Biochemist: The target is a phosphotyrosine protein phosphatase I domain-containing protein from Eubacteriales.

Target sequence: MNILFVCTVNTCRSVMAEAIFNKIESENLIIAKSAGISIIKGSVVTENAAMEILNDLNIDIRGREAISINEDKLRDSDLVLTMTNYSREFIKENFPKYKEKIFSICEYAGVSGEILDPYGSSISVYEKIYRKLKGLMPIVLDKIKEEGRA

Starting minibinder sequence: MSNVSEETVEFLLEFQAEAFRNDKKFYEFWHHFKRFMARNPEAKRLYEEIKAILGAVSPLSMVSDLIESDDPKYQRLLELLVEAVKEFEAEQQ

A model of the two together, with the target as the first chain:
């Protein structure tokens, strides 16, 4: 089973979500990837995001290049989870064929709110976003297993 | 190089950066651009053609390619994109 986490540029939020999910999914039955709606060519994961992942998960992804969403990635994913409602609606509008598999992460987890872009904010804001995503991933994983008829 | 001034290129790149960091602004500009294309058949035709060639998802994901190309179609779409951005910014006043 394949999950795609999506934010606008794929340098922070969705990369954190991918790393956290793959760390807690111990059976390798559900694989997470991440992509951006609209990337800057050659951009990489932000230092702040990479350091949160390194410090918590002991995984060094500095230099990871941003990856753009496309129809193939949506087709090959069983579930698509966006960081915000705006991104969810944008993808549904541009790829209506796949709209039934597209949710915001908070919507899917059954919690209120969104995962807003921390860019330009202090290190503590990046930490709060990371902790929020880390709290959501067990809920997301449990819901996937419940729905996936494992 | 493009027919568009260096100052206009800098304006567009700054707008792109701001929109990429603000999901609401990104989405609102997308809807503005759709309305712009509805009134401008040339923009719609060029956008759809160049989008297919580049495999692009949004008009803002094309910016570097449009700036760097000598192709008249790319340069014309760049001009139209700048016009749409200026309209969007003016409406936000």
């Amino acid at each position: 089973m394949n999950i795609l986490f999506v934010c606008t540029v794929n340098t922070c939020r969705s990369v954190m979500a991918e790393a956290i999910f793959n760390k807690i999914e111990s059976e390798n039955l559900i694989i997470a990837k991440s992509a951006g709606i609209s990337i800057i060519k050659g951009s990489v994961v932000t230092e702040n995001a990479a350091m949160e992942i390194l410090n918590d998960l002991n995984i060094d992804i500095r230099g990871r290049e941003a990856i753009s969403i496309n129809e193939d990635k949506l087709r090959d994913s069983d579930l698509v989870l966006t960081m915000t409602n705006y991104s969810r609606e944008f993808i549904k509008e541009n790829f209506p064929k796949y709209k039934e598999k597209i949710f915001s992460i908070c919507e899917y987890a059954g919690v209120s709110g969104e995962i807003l872009d921390p860019y330009g904010s202090s290190i503590s804001v990046y930490e709060k976003i990371y902790r929020k995503l880390k709290g959501l991933m067990p809920i997301v994983l449990d819901k996937i297993k419940e729905e996936g008829r494992a | 190089m493009s027919n568009v001034s260096e100052e206009t290129v800098e304006f567009l790149l700054e707008f792109q950066a701001e929109a990429f960091r603000n999901d609401k602004k990104f989405y609102e500009f997308w809807h503005h651009f759709k309305r712009f294309m509805a009134r401008n058949p040339e923009a719609k035709r060029l956008y759809e053609e160049i989008k297919a060639i580049l495999g692009a998802v949004s008009p803002l994901s094309m910016v570097s390619d449009l700036i760097e190309s000598d192709d008249p179609k790319y340069q014309r779409l760049l001009e139209l994109l700048v016009e749409a951005v200026k309209e969007f910014e003016a409406e936000q006043q």

Structural biologist: All structures and binding outcomes here are computed predictions, not measurements.

Biochemist: If the binder carries glutamine 16 to arginine, does its predicted binding get stronger?

Structural biologist: Yes, it does. Gln16, in the binder's first helix, has no stable contact with the target, whereas arginine rests against the target's Ile40. Its long side chain probably helps cover that hydrophobic loop residue. This design becomes the reference.

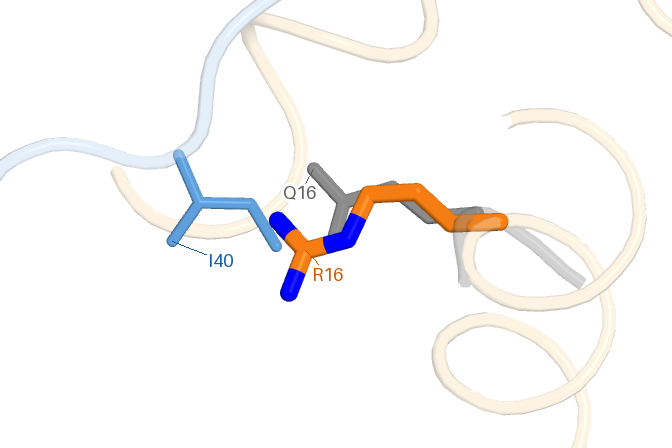
Glutamine 16 to arginine beside the target's Ile40, with the old side chain in gray, the new one in orange and target residues in blue. Throughout, dashed lines are the polar contacts of just the one model drawn; the text counts only contacts that most of the models share.

Biochemist: Does tryptophan 30 to tyrosine cost us any binding?

Structural biologist: Yes, predicted binding falls. Trp30, in the second helix, lies against the target's Phe90 and hydrogen-bonds to its Glu93. Tyrosine still meets Phe90 but bonds to the target's Asn94 instead. The smaller ring may fill this site less well, and Trp30 stays.

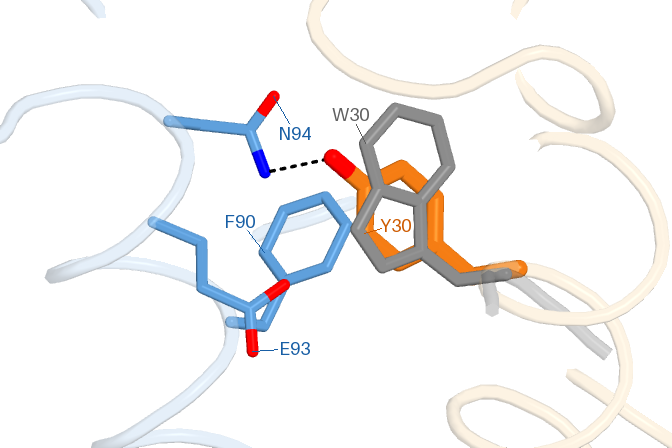
Tryptophan 30 to tyrosine, with the target's Phe90, Glu93 and Asn94.

Biochemist: Phenylalanine 26 to arginine: good idea or bad for binding?

Structural biologist: Bad, with a large predicted drop. Phe26, also in the second helix, nestles among the target's Thr8, Ile37, Ser38 and Phe90. Arginine hydrogen-bonds to Thr8 and Ser87 but abandons the other neighbors. The binder also loses Asp23's salt bridge to the target's Arg13 and Ser61's backbone hydrogen bond with Ser38. Polar bonds seem a poor substitute for a ring in this partly hydrophobic site.

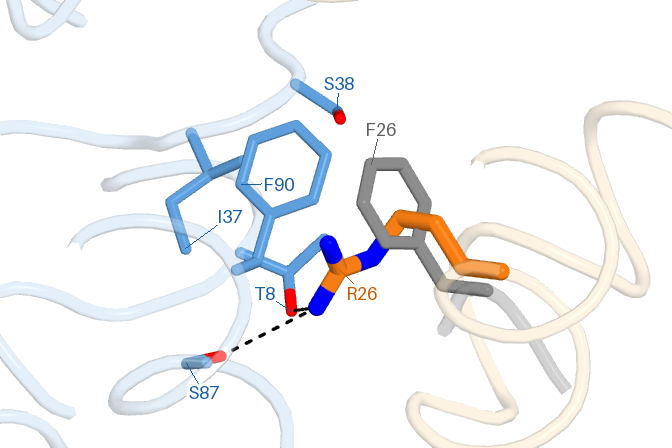
Phenylalanine 26 to arginine, with the target's Thr8, Ile37, Ser38, Ser87 and Phe90.

Biochemist: How does tryptophan 30 to histidine alter the interaction?

Structural biologist: The modelled interaction is diminished. Like tyrosine, histidine keeps the target's Phe90 and trades the Glu93 hydrogen bond for one to Asn94. The salt bridge from the binder's Lys34 to Glu93 also disappears. Again, a smaller ring appears insufficient.

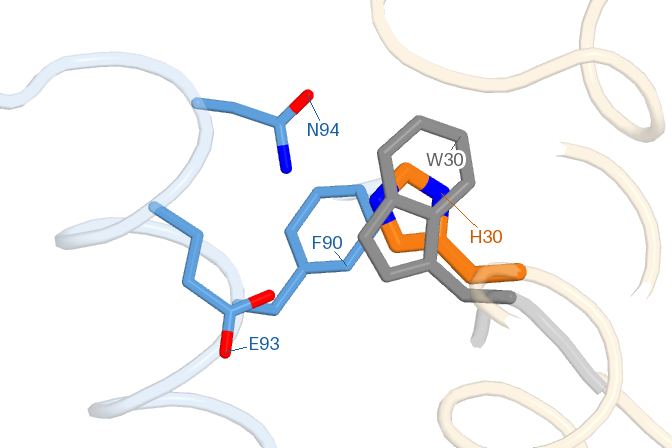
Tryptophan 30 to histidine, with the target's Phe90, Glu93 and Asn94.

Biochemist: Would phenylalanine 26 to alanine strengthen binding?

Structural biologist: No, it is predicted to weaken greatly. Alanine keeps none of the ring's contacts. The binder's Asp23 also loses touch with the target's Tyr86, Tyr27 fits less closely against Glu93, and Ser61 loses its bond with Ser38. Together with the arginine result, this suggests Phe26 both fills its site and steadies the surrounding interface.

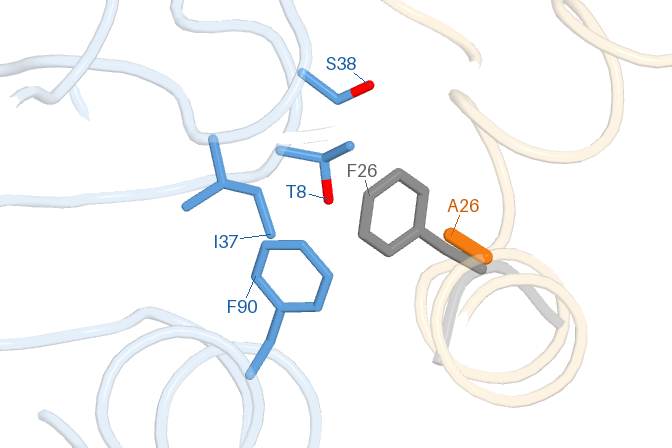
Phenylalanine 26 to alanine, with the target's Thr8, Ile37, Ser38 and Phe90.

Biochemist: Is there a binding cost to arginine 21 to histidine?

Structural biologist: No, the prediction shows a gain. Arg21, in the first helix, leans on the target's Tyr119. Histidine keeps that contact while also touching and hydrogen-bonding to the target's Asp117. The compact ring seems to suit this loop, even though the binder's Ser61 loses its bond with Ser38. This is the new reference, with Arg16 and His21.

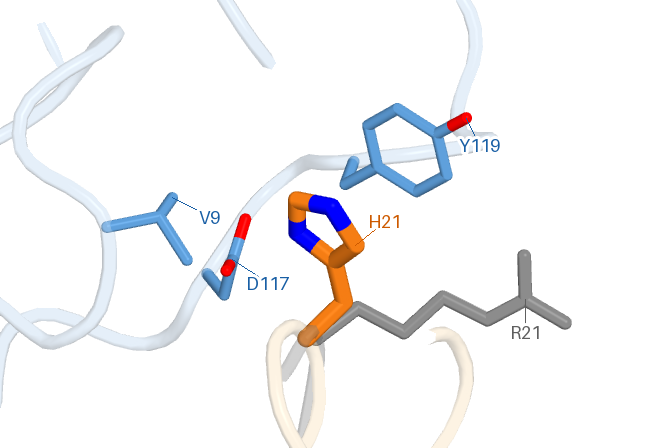
Arginine 21 to histidine, with the target's Val9, Asp117 and Tyr119.

Biochemist: Phenylalanine 20 to asparagine, together with histidine 31 to lysine: good idea or bad?

Structural biologist: Good, as predicted affinity rises. Phe20, in the first helix, lies against the target's Val9, Ser38 and Ile40. Asparagine sits against Thr8 and Val9 and hydrogen-bonds to Ser38, including its backbone. In the second helix, His31's hydrogen bond to the target's Glu93 goes, and lysine finds no lasting partner. The binder's His21 gains contact with Val9, while Ser58 loses its bond to Ser38.

An amide plausibly suits the loop's polar groups, but neither replacement can be credited separately. Both enter the reference.

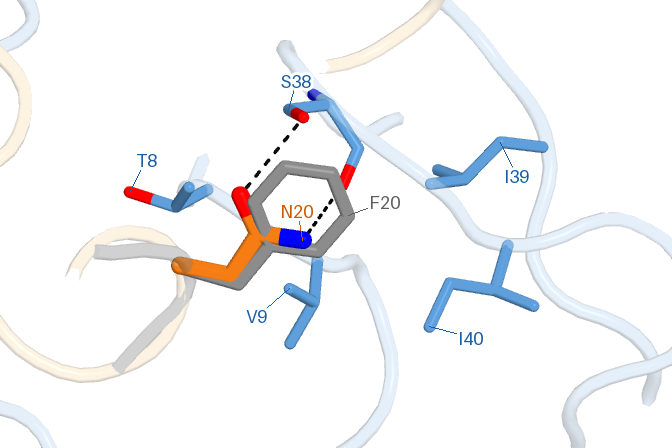
Phenylalanine 20 to asparagine, with the target's Thr8, Val9, Ser38 and Ile40.

Biochemist: What does arginine 16 to lysine do to the interaction?

Structural biologist: It weakens it in the prediction. Arginine rests against the target's Ile40, while lysine only grazes Ser38, Ile39 and Ile40. Both are positive, so arginine's reach and broad, flat tip probably matter more than charge alone. Arg16 stays.

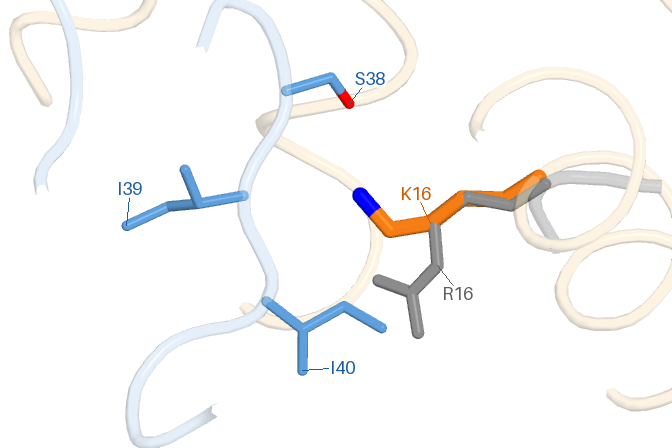
Arginine 16 to lysine, with the target's Ser38, Ile39 and Ile40.

Biochemist: With asparagine 20 to glutamine, does binding get stronger?

Structural biologist: No, it is expected to stay about the same. Glutamine preserves asparagine's contacts and hydrogen bonds and fits more closely against the target's Ser38. The binder's Ser58 and Ser61 also regain their bonds with Ser38, without evident benefit. Either amide seems to serve, and the reference keeps Asn20.

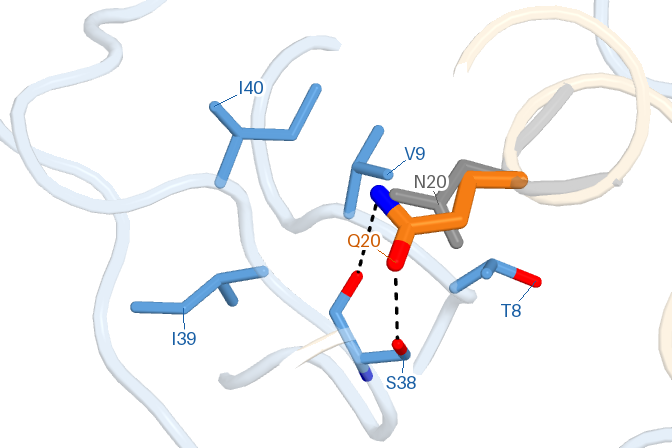
Asparagine 20 to glutamine, with the target's Thr8, Val9 and Ser38.

Biochemist: Do tryptophan 30 to tyrosine and serine 61 to alanine together cost us anything?

Structural biologist: Yes, some predicted binding is lost. In this reference Trp30 touches the target's Phe90 and Asn94. Tyrosine keeps both but again moves the hydrogen bond from Glu93 to Asn94. Position 61, in the fourth helix, just brushes the target's Ser38 with either residue, and the binder's Val57 gains contact with Ile37. Tyrosine is the likelier cause, given its earlier result alone. Neither replacement is kept.

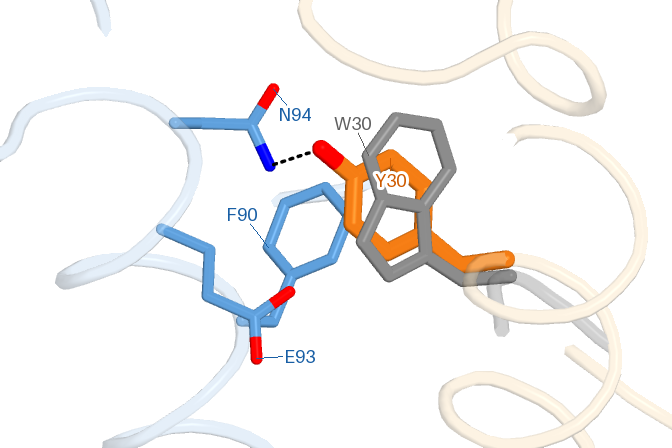
Tryptophan 30 to tyrosine, with the target's Phe90, Glu93 and Asn94.

Biochemist: Tryptophan 30 to histidine on the current reference: good idea or bad?

Structural biologist: Bad, since computed binding drops. Histidine retains the target's Phe90 and, this time, the hydrogen bond to Glu93. However, it loses Asn94, and the binder's Lys34 again loses its salt bridge. That hydrogen bond alone is therefore not enough, and tryptophan's broad ring probably matters in itself.

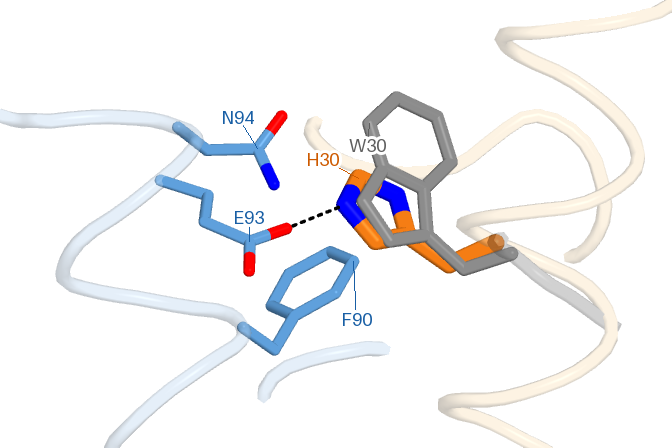
Tryptophan 30 to histidine, with the target's Phe90, Glu93 and Asn94.

Biochemist: How does valine 57 to tyrosine change the interaction?

Structural biologist: The predicted strength is essentially unaltered. Val57, in a binder loop, meets the target's Ile69, Phe90 and Phe95. Tyrosine exchanges Ile69 for Asn94, and the binder's Ser58 loses contact with Phe90. This hydrophobic patch seems to accept more bulk without rewarding it, so Val57 remains.

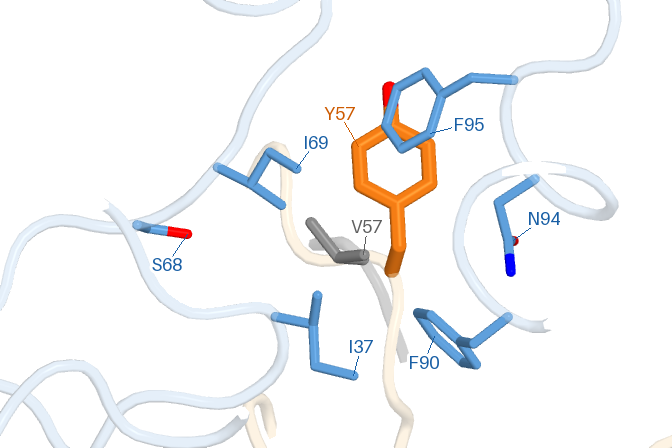
Valine 57 to tyrosine, with the target's Ile69, Phe90, Asn94 and Phe95.

Biochemist: If the binder carries lysine 24 to aspartate and lysine 34 to arginine, does it bind more strongly?

Structural biologist: No, predicted binding is far weaker. Both positions are in the second helix. Aspartate touches the target's Tyr86 as lysine does, and arginine preserves the salt bridge to Glu93. Only the binder's Asp23 loses a contact, with Tyr86, which hardly explains so large a fall. A new negative charge beside Asp23 may be unfavorable, but the two effects cannot be separated. Both lysines stay.

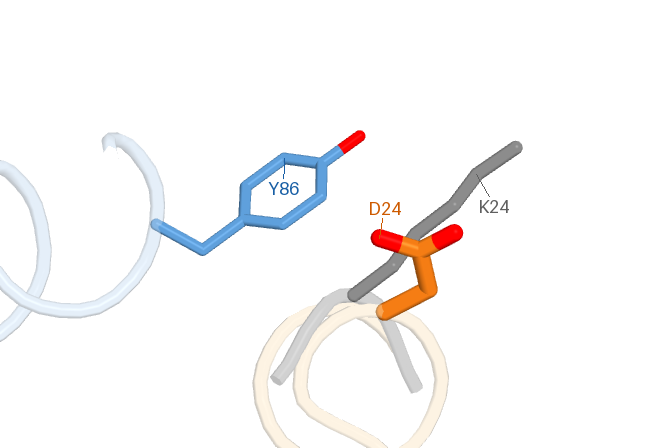
Lysine 24 to aspartate, with the target's Tyr86.

Biochemist: Does serine 61 to alanine alone carry a cost?

Structural biologist: No, modelled binding holds. Alanine sits closer against the target's Ser38 than serine does, while the binder's Ser58 loses contact with Phe90. The hydroxyl appears dispensable, which also points to Tyr30 as the cause of the earlier paired loss. The reference is unchanged.

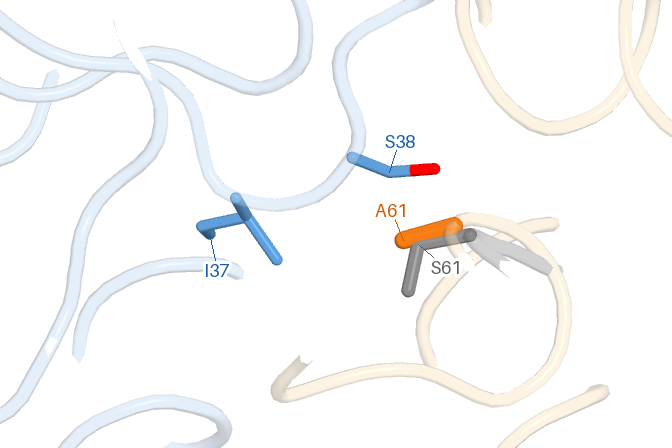
Serine 61 to alanine, with the target's Ile37 and Ser38.

Biochemist: Is tyrosine 27 to leucine a good idea for binding?

Structural biologist: No, predicted affinity falls sharply. Tyr27, in the second helix, spans the target's Tyr86, Glu89, Phe90 and Glu93 and hydrogen-bonds to Glu93. Leucine reaches only Tyr86. The binder's Trp30 trades contact with Asn94 for a closer fit against Glu93, and Ser58 regains its Ser38 bond, but these do not compensate. Tyrosine probably provides both the reach and the polar tip this target helix needs.

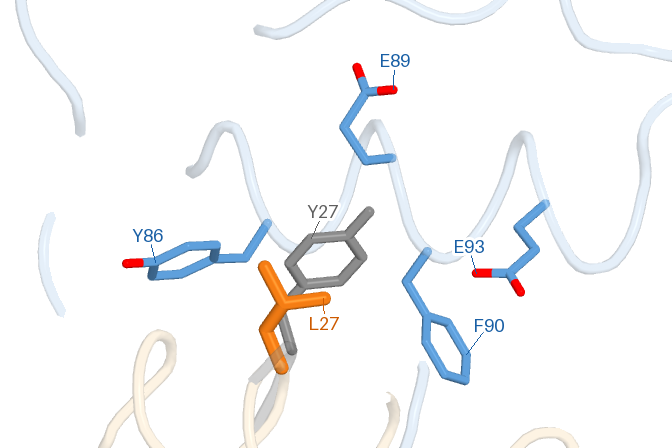
Tyrosine 27 to leucine, with the target's Tyr86, Glu89, Phe90 and Glu93.

Biochemist: What effect does serine 64 to aspartate have on the interaction?

Structural biologist: Little or none is predicted. Ser64, in the fourth helix, has no consistent target contact. Aspartate skims the target's Ile40 and Lys41 without forming a salt bridge, so it is probably too peripheral to help. Ser64 stays.

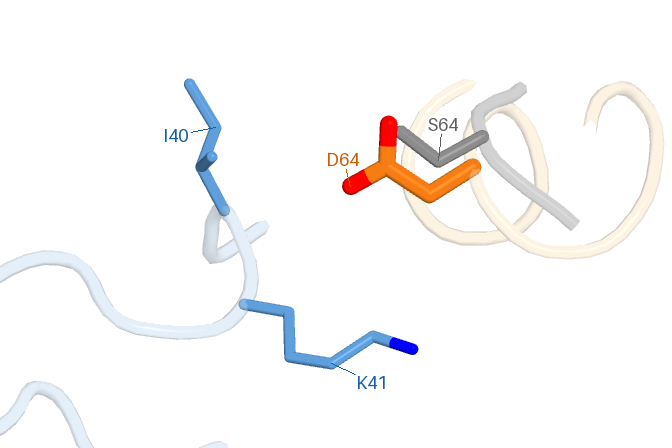
Serine 64 to aspartate, with the target's Ile40 and Lys41.

Biochemist: Would glutamate 91 to leucine make binding stronger?

Structural biologist: No, predicted binding stays about the same. This position is in the binder's fifth helix, and neither side chain engages the target. The replacement is not carried forward.

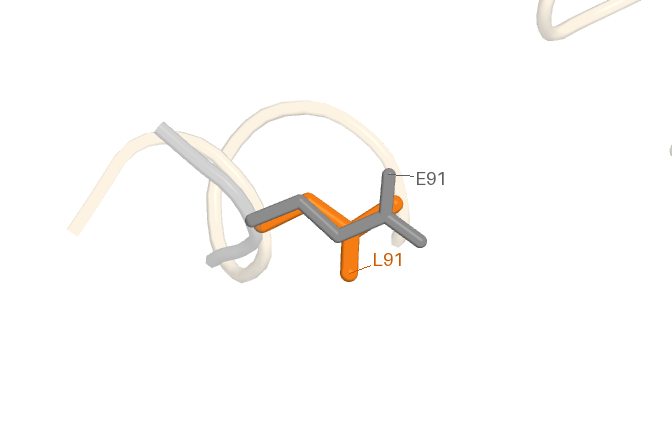
Glutamate 91 to leucine, with no target residue close enough to be drawn.

Biochemist: Which design is best overall?

Structural biologist: The one combining glutamine 16 to arginine, phenylalanine 20 to asparagine, arginine 21 to histidine and histidine 31 to lysine. Its predicted binding is far better than the starting design's, and its interface is modelled with confidence.

Final sequence: MSNVSEETVEFLLEFRAEANHNDKKFYEFWKHFKRFMARNPEAKRLYEEIKAILGAVSPLSMVSDLIESDDPKYQRLLELLVEAVKEFEAEQQ

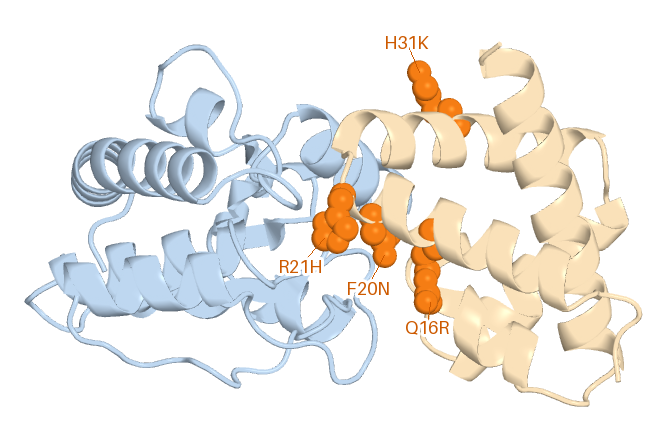
The whole final complex, with the target in pale blue, the binder in pale orange and side chains that differ from the start as orange spheres.

Biochemist: What does this target want from a binder?

Structural biologist: The predictions favor an aromatic core on the binder's second helix. Phe26 sits between the target's Thr8, Ile37, Ser38 and Phe90, while Tyr27 and Trp30 cover Phe90 and hydrogen-bond to Glu93. Alongside them, the binder's Asp23 and Lys34 form salt bridges to the target's Arg13 and Glu93, respectively.

On the first helix, they favor Arg16 against the target's Ile40 and His21 against Asp117 and Tyr119. Either amide at position 20 can bond to Ser38, though its benefit is seen only together with Lys31. Binder position 57 accepts valine or tyrosine near the target's Phe90 and Phe95, and the replacements tried at 61, 64 and 91 make little difference.

The predictions argue against removing the rings at 26 or 27, shrinking the ring at 30, putting lysine at 16, or combining Asp24 with Arg34.